Client: My target is the biotin carboxyl carrier protein of acetyl-CoA carboxylase.

Target sequence: MTMDLRKLKKLIDLVQESGISELEITEGEEKVRISKAGPNFVMPTAMPNFNYGAPPAHQVGAPNQTSTPQVTNQAPEAVNPDDEGHVVKSPMVGTFYRSPSPGSPPFAEVGQSVSEGQTLCIIEAMKLLNEIESDVSGTIKRILVENGQPIEYGQPLFIIS

Starting minibinder: GRVIRIRFRFEDKDQPRRFVLILRLLAELLTDDDEDYPVRVKVKYYESDDYPRIRLAFEFDDD

The two are predicted to dock like this:
Amino acid sequence: MTMDLRKLKKLIDLVQESGISELEITEGEEKVRISKAGPNFVMPTAMPNFNYGAPPAHQVGAPNQTSTPQVTNQAPEAVNPDDEGHVVKSPMVGTFYRSPSPGSPPFAEVGQSVSEGQTLCIIEAMKLLNEIESDVSGTIKRILVENGQPIEYGQPLFIIS
Amino acid sequence: GRVIRIRFRFEDKDQPRRFVLILRLLAELLTDDDEDYPVRVKVKYYESDDYPRIRLAFEFDDD
Repeated sequence: MTMDLRKLKKLIDLVQESGISELEITEGEEKVRISKAGPNFVMPTAMPNFNYGAPPAHQVGAPNQTSTPQVTNQAPEAVNPDDEGHVVKSPMVGTFYRSPSPGSPPFAEVGQSVSEGQTLCIIEAMKLLNEIESDVSGTIKRILVENGQPIEYGQPLFIIS
Repeated sequence: GRVIRIRFRFEDKDQPRRFVLILRLLAELLTDDDEDYPVRVKVKYYESDDYPRIRLAFEFDDD
């Protein structure tokens, strides 16, 4: 890959316009790194005691289960319906596909074990087929979207436990 | 095939919504004039304490 001046200028413009602080491109033995001397925007956020859960004492060290149903490990709770397992969310807007091509078997199905880095689906956007890889190892508990469904940034796709 | 690996991170938390545009611009910029777009793009999105990081791999077909 020959990195001419025109491409380098466009990369620098991209860094400036898109709000990224660092861009590194590697191809074979060649590497281009562009860093923007931006402020470290790590705010010392007062940690909200956004205590999602006092430790669930019902499961930890408490053999004393009430006859009242453990059905509600906080199930009628005001908390999220997705607090079981790891939720894989879409990093982008696009169209969800479970298979690499029509007629092919899906990358993954409910009940299937997957490893970190294993492709779970494709999100097609702007003529690019973007393979979304699992960021955890585990078993697919649920698939929350259907093949061919339009999806949005941040939309939950999979639950892996 | 030709493989290009890209790492970047955002300046703040508001910018991940521009990811698709960044992805498209990178694909156009890094694809040679006589070359088809990548046949495979692998995306790994890391949510850090303060700002997200992205790793991409553009994979091109040789033949």

Consultant: The structures and binding effects here are computed predictions, so experiments might show something different.

Client: Predict which way the binder mutations R7V/K42L shift affinity.

Consultant: Sharply downward, most likely. R7, in the binder's first strand, pairs its backbone with target E24 and forms a salt bridge to it. K42, in the second strand, rests against target E131. The variant has no reliable docked position. Removing positive charge beside acidic residues may hurt, but neither mutation can be blamed individually.

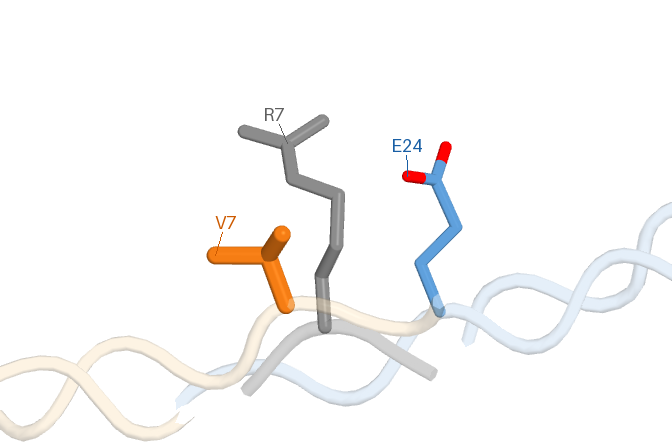
R7V by target E24, laid onto the earlier pose, with the old side chain gray, the new one orange and target residues blue. Each close-up shows one of several predicted models, with close polar atoms joined by dashes; a bond that most other predictions lack is treated as absent in the text.

Client: What's the likely effect of V3K?

Consultant: Likely a loss in binding. V3, in the first strand, only grazes target T26 and E27, yet with lysine the binder finds no convincing placement. Such faint contacts don't explain the loss.

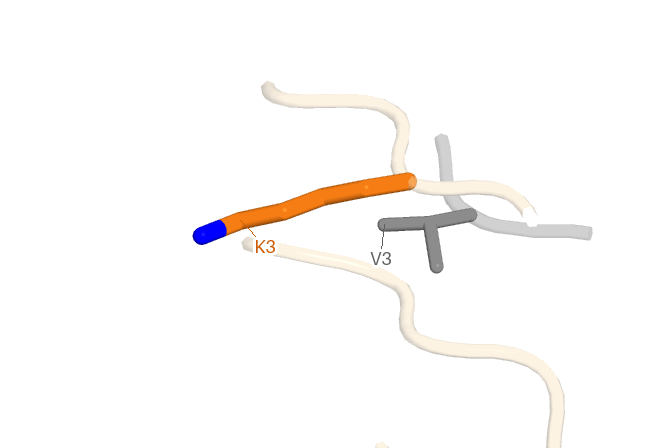
V3K, with no target residue near enough to draw.

Client: Is L29D a gain or a loss?

Consultant: A large predicted loss. L29, on the binder's helix, lies against K10 and L11 of the target's helix, and the variant has no dependable binding arrangement. Aspartate might seem a good partner for lysine, but this spot probably needs a nonpolar group against L11 and the hydrocarbon stem of K10.

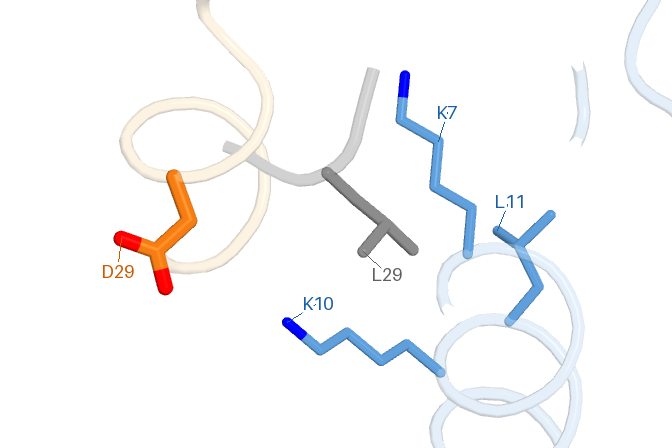
L29D laid onto the earlier pose, by target K7, K10 and L11.

Client: Is the V3I variant going to bind worse?

Consultant: Yes, far worse in the prediction. Isoleucine adds just one carbon to a side chain that hardly reaches target T26 and E27, yet no clear docking emerges. Again, the contacts offer no explanation.

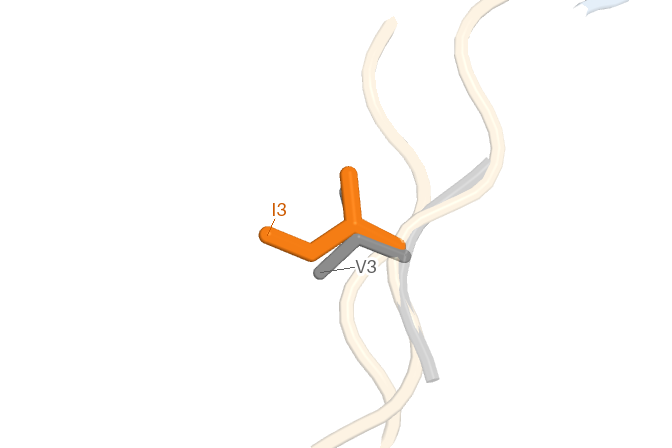
V3I, with no target residue within drawing range.

Client: Up, down or flat: how does I4E/I6Y affect binding?

Consultant: Predicted to go far down. In the first strand, I4 touches target E27 and I6 touches target I25. The variant cannot be placed with confidence. Glutamate may repel E27, and tyrosine may be too bulky beside I25, but their effects can't be separated.

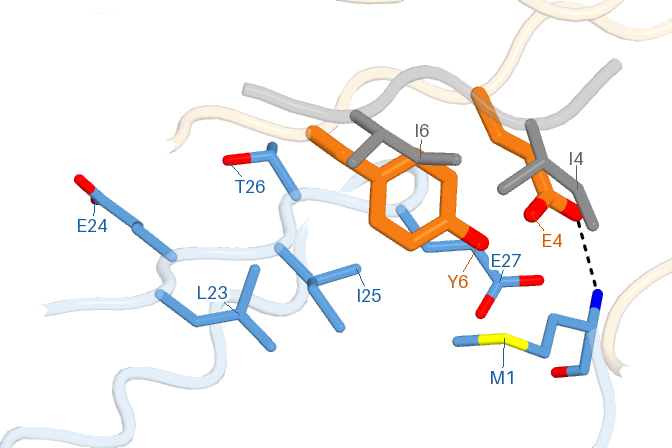
I4E/I6Y beside target L23, E24, I25, T26 and E27.

Client: Which direction does L26E move affinity?

Consultant: Downward; it likely drops steeply. The binder's helical L26 meets target L14, and with glutamate no trustworthy complex forms. Burying a charge against leucine probably costs the glutamate its water without supplying a partner.

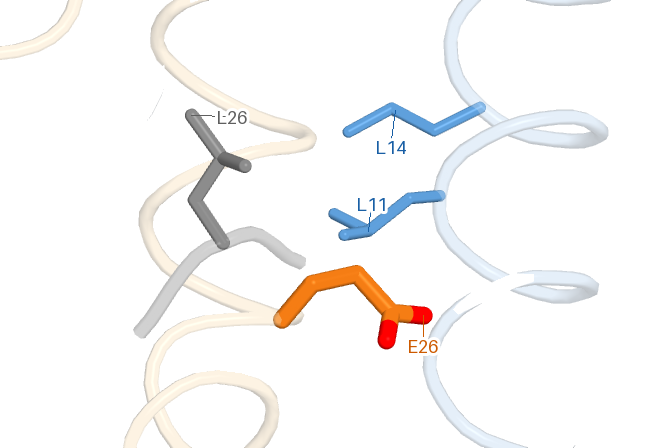
L26E laid onto the earlier pose, by target L11 and L14.

Client: What should I expect from K44R?

Consultant: Likely a gain. K44, in the second strand, forms a salt bridge with target E116 and touches D135. Arginine keeps both, adds a salt bridge to E133 and reaches S134. Its broad charged tip seems well suited to this acidic patch. Elsewhere, binder Y46 gains a hydrogen bond to target E116, and the backbone of binder K13 gains one to target Y153. This becomes the best design so far.

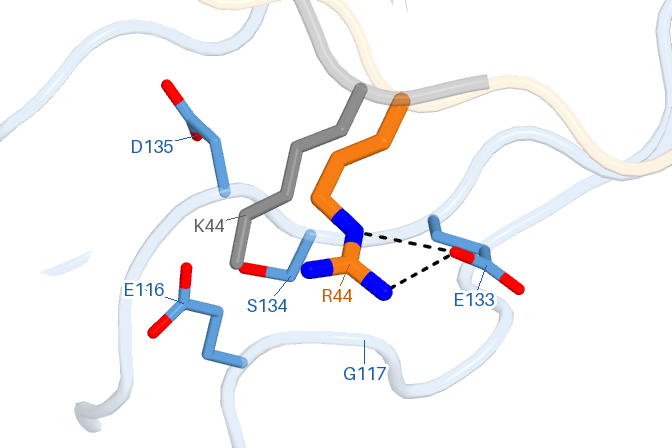
K44R among target E116, G117, E133, S134 and D135.

Client: Would you call V20N a gain or a loss?

Consultant: A gain, going by the prediction. V20, on the binder's helix, sits against target M92 and M126. Asparagine keeps those contacts and hydrogen-bonds to the backbone of target V93. A polar group probably pays here because it finds a partner beside the nonpolar surface. Although binder K13 loses its bond to Y153, V20N is carried forward with K44R.

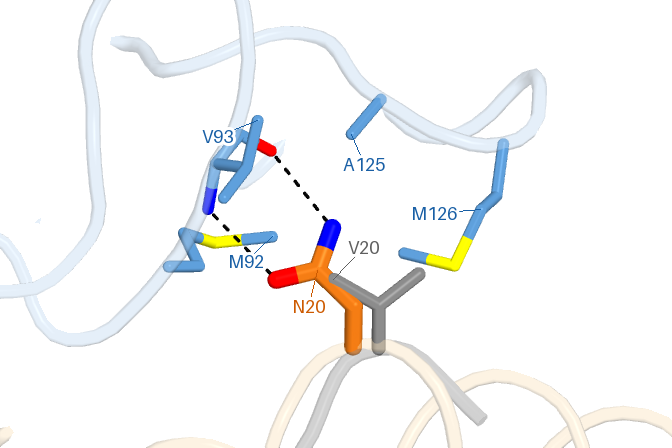
V20N near target M92, V93, A125 and M126.

Client: Will I6V bind worse?

Consultant: Yes, it's expected to. Valine retains this first-strand position's contact with target I25 and even touches L23. However, binder L23 loses target M126, and binder V41 loses target N130. The smaller side chain may shift how the binder sits, so I6 stays.

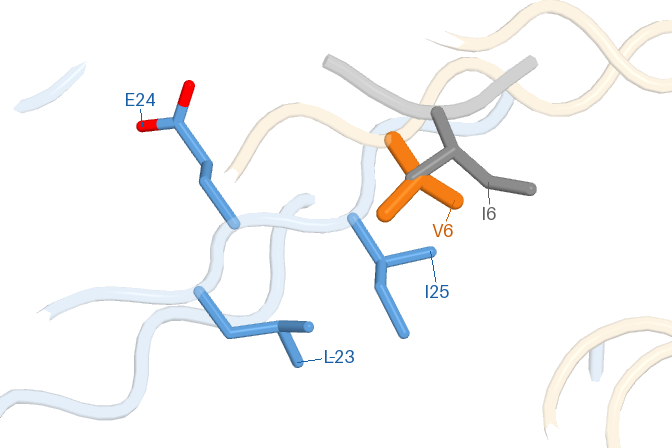
I6V beside target L23, E24 and I25.

Client: Up, down or flat for L26E on the current design?

Consultant: Far down, in the prediction. Replacing the leucine that meets target L14 again leaves no credible docked structure. The gains from R44 and N20 apparently cannot offset a charge in this hydrophobic patch.

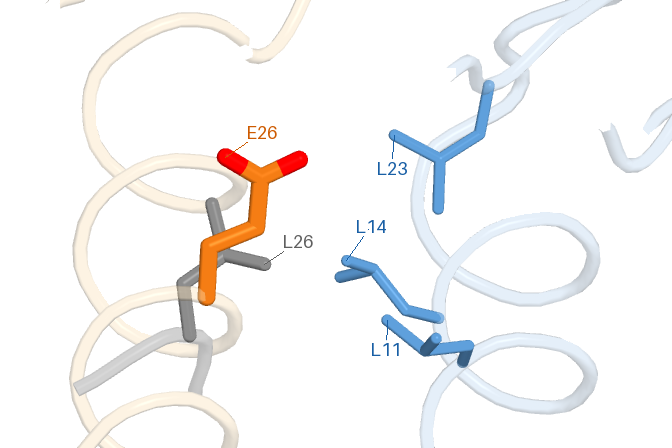
L26E near target L11, L14 and L23.

Client: Predict the direction for I22F.

Consultant: Downward; affinity likely drops. I22, on the binder's helix, contacts target S18 and I20, and phenylalanine also reaches L14. But binder R9 loses a backbone hydrogen bond to target S21, while binder R17 and R18 lose contact with target Y153 and S18, respectively. The ring may gain its reach by displacing its neighbors.

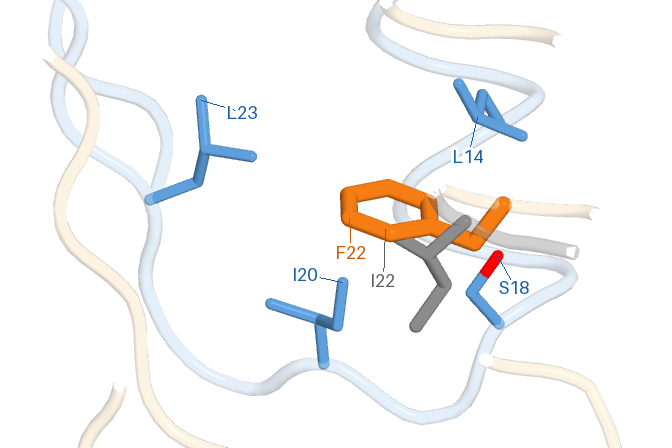
I22F among target L14, S18, I20 and L23.

Client: What is L23S likely to do?

Consultant: Likely weaken binding. The binder's helical L23 nestles against target M126 and L128, whereas serine makes no lasting contact with the target. It is probably too short and polar to cover that greasy surface.

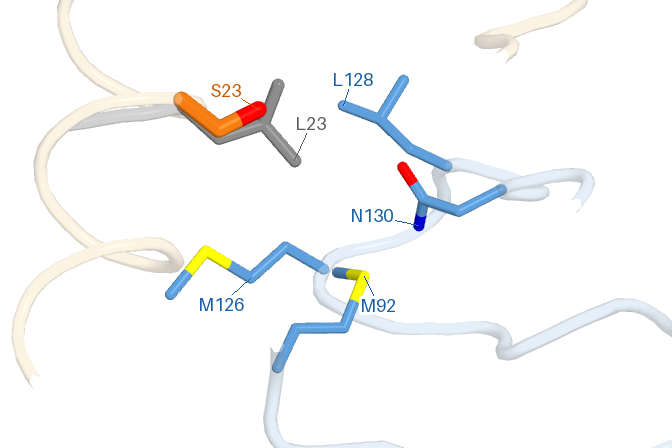
L23S near target M92, M126, L128 and N130.

Client: Gain or loss for Y45F?

Consultant: Seemingly neither; the prediction is a wash. Y45, in the second strand, leans on target P91. Phenylalanine does too and also touches Y153, while binder V41 loses its backbone pairing with target L129. The hydroxyl seems dispensable in this design, but Y45 stays.

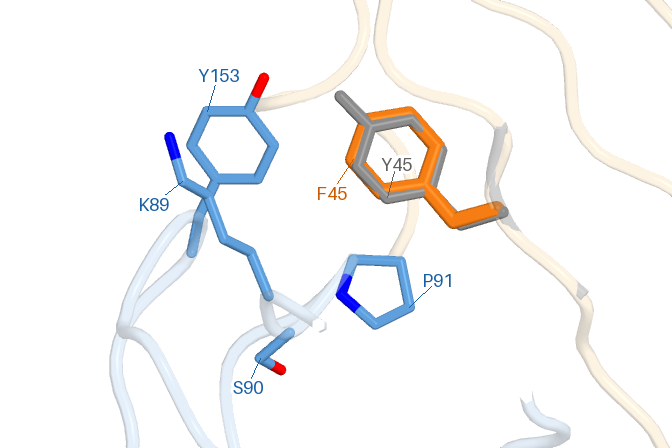
Y45F beside target K89, S90, P91 and Y153.

Client: Does N20Q bind worse?

Consultant: No, it's predicted to bind about equally. Like asparagine, glutamine touches target M92, V93 and M126 and hydrogen-bonds to the V93 backbone. That suggests the amide matters more than the exact length. N20 is retained.

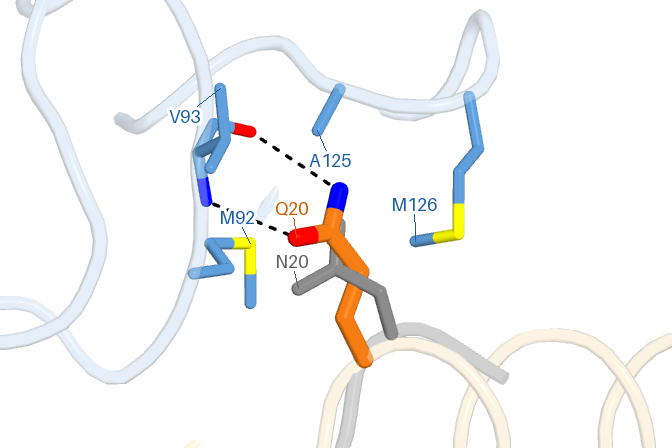
N20Q near target M92, V93, A125 and M126.

Client: Up, down or flat with F8M?

Consultant: Up, as modelled. In the first strand, methionine meets the same target residues as phenylalanine, I20 and L23. The changes lie elsewhere: binder K13 and Y45 hydrogen-bond to target Y153, and binder V43 reaches target P91, though binder L25 loses target L14. A flexible nonpolar chain may let the interface settle better than a rigid ring does. F8M joins the best design so far.

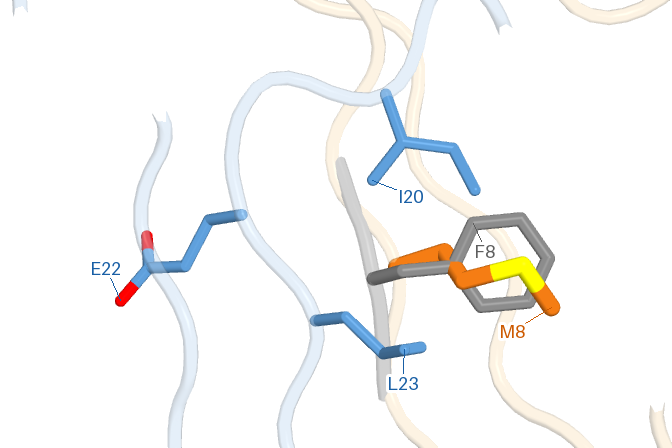
F8M beside target I20, E22 and L23.

Client: Which way does R7N shift affinity?

Consultant: Neither way; it's likely unchanged. In this design, R7 holds target E24 through backbone pairing, without the starting salt bridge. Asparagine preserves the pairing and adds a hydrogen bond to E24. Positive charge therefore looks unnecessary here, at least with a polar replacement. R7 remains.

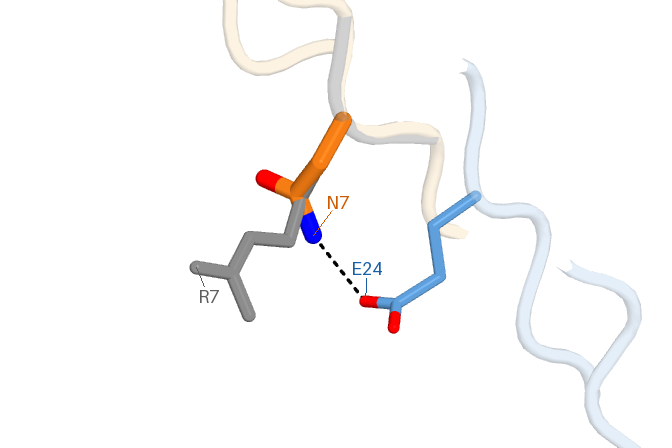
R7N beside target E24.

Client: What's the likely effect of V43M/Y46R?

Consultant: Likely a loss. Both lie in the second strand. Methionine keeps valine's backbone pairing with target E131 and E133 and its contacts with P91 and I132, adding M92 and N130. Arginine trades tyrosine's hydrogen bond to target E116 for a salt bridge, but gives up close contact with E116 and D135. Binder F19 also loses target P91. Crowding at 43 or the missing ring at 46 could be responsible.

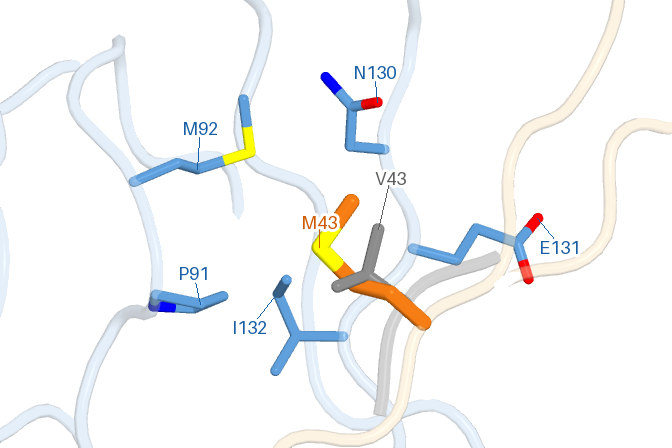
V43M near target P91, M92, N130, E131 and I132.

Client: Is K42R a gain or a loss, in your view?

Consultant: Neither, by the prediction. K42, in the second strand, now lies against target E133. Arginine adds a salt bridge there and touches E131. Water may compete for those charges enough to cancel the benefit, and K42 stays.

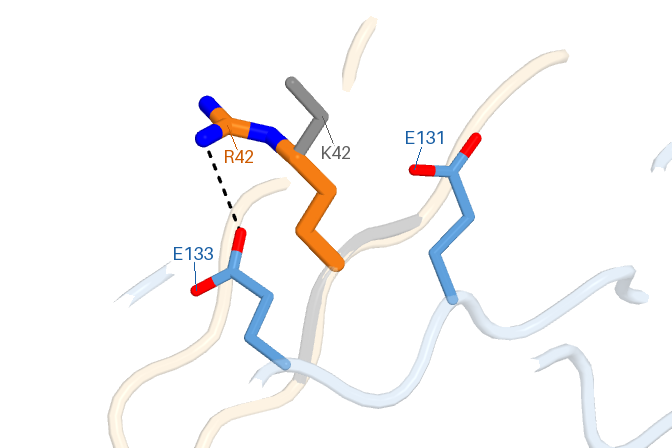
K42R beside target E131 and E133.

Client: Is P16V/L29I going to bind worse?

Consultant: No, it's predicted to bind better. Both are on the binder's helix and keep their partners: target Y153 for position 16, and target K7, K10 and L11 for position 29. Binder L25 regains target L14. On the other hand, binder V43 loses P91, Y45 loses its hydrogen bond to Y153, and R2 approaches the like charge of target K7. Removing proline may steady the helix, or isoleucine may fit better, but neither can take sole credit. Both are kept.

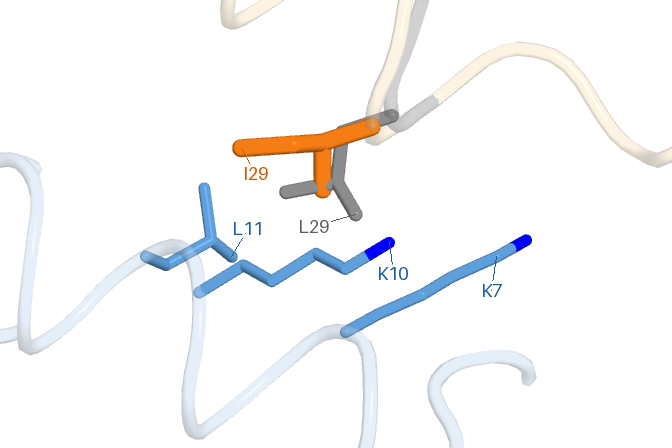
L29I against target K7, K10 and L11.

Client: Which design is best overall?

Consultant: The one carrying F8M/P16V/V20N/L29I/K44R. It has a confidently modelled interface and is predicted to bind far better than the start.

Final sequence: GRVIRIRMRFEDKDQVRRFNLILRLLAEILTDDDEDYPVRVKVRYYESDDYPRIRLAFEFDDD

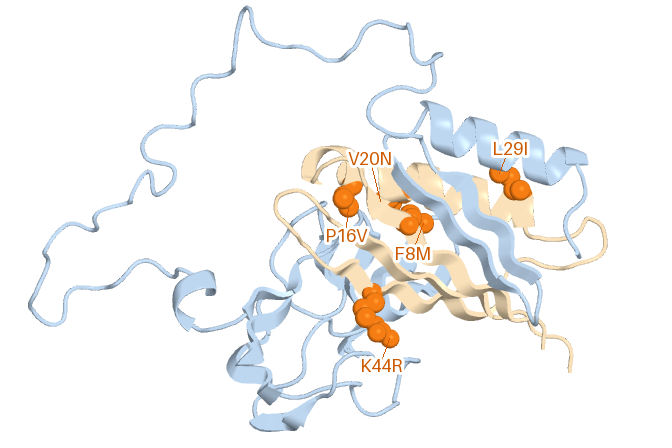
The final complex, with the target pale blue, the binder pale orange and side chains differing from the start as orange spheres.

Client: What does this target want from a binder?

Consultant: The predictions favor backbone pairing along two target strands: binder R5, R7 and R9 with target S21 to T26, and binder V41 and V43 with target L129 to E133.

They also favor nonpolar side chains of the right size: isoleucine at binder position 6 against target I25, methionine at 8 against I20 and L23, and isoleucine at 22 near S18 and I20. Leucine suits 23 against target M126 and L128, and 26 against L14. Position 29 takes leucine or isoleucine against target L11.

Polar groups are favored where they find specific partners, with an amide at 20 for the target's V93 backbone and arginine at 44 for the acidic patch around E133. There is some latitude at 7, 42 and 45, which accept asparagine, arginine and phenylalanine, respectively.

The predictions argue against acids at 26 or 29, smaller replacements at 6 or 23, a ring at 22, and lysine or isoleucine in place of V3. They also disfavor the pairs R7V/K42L, I4E/I6Y and V43M/Y46R. Extra contacts alone are a poor guide, since a side chain that reaches farther can come with losses elsewhere.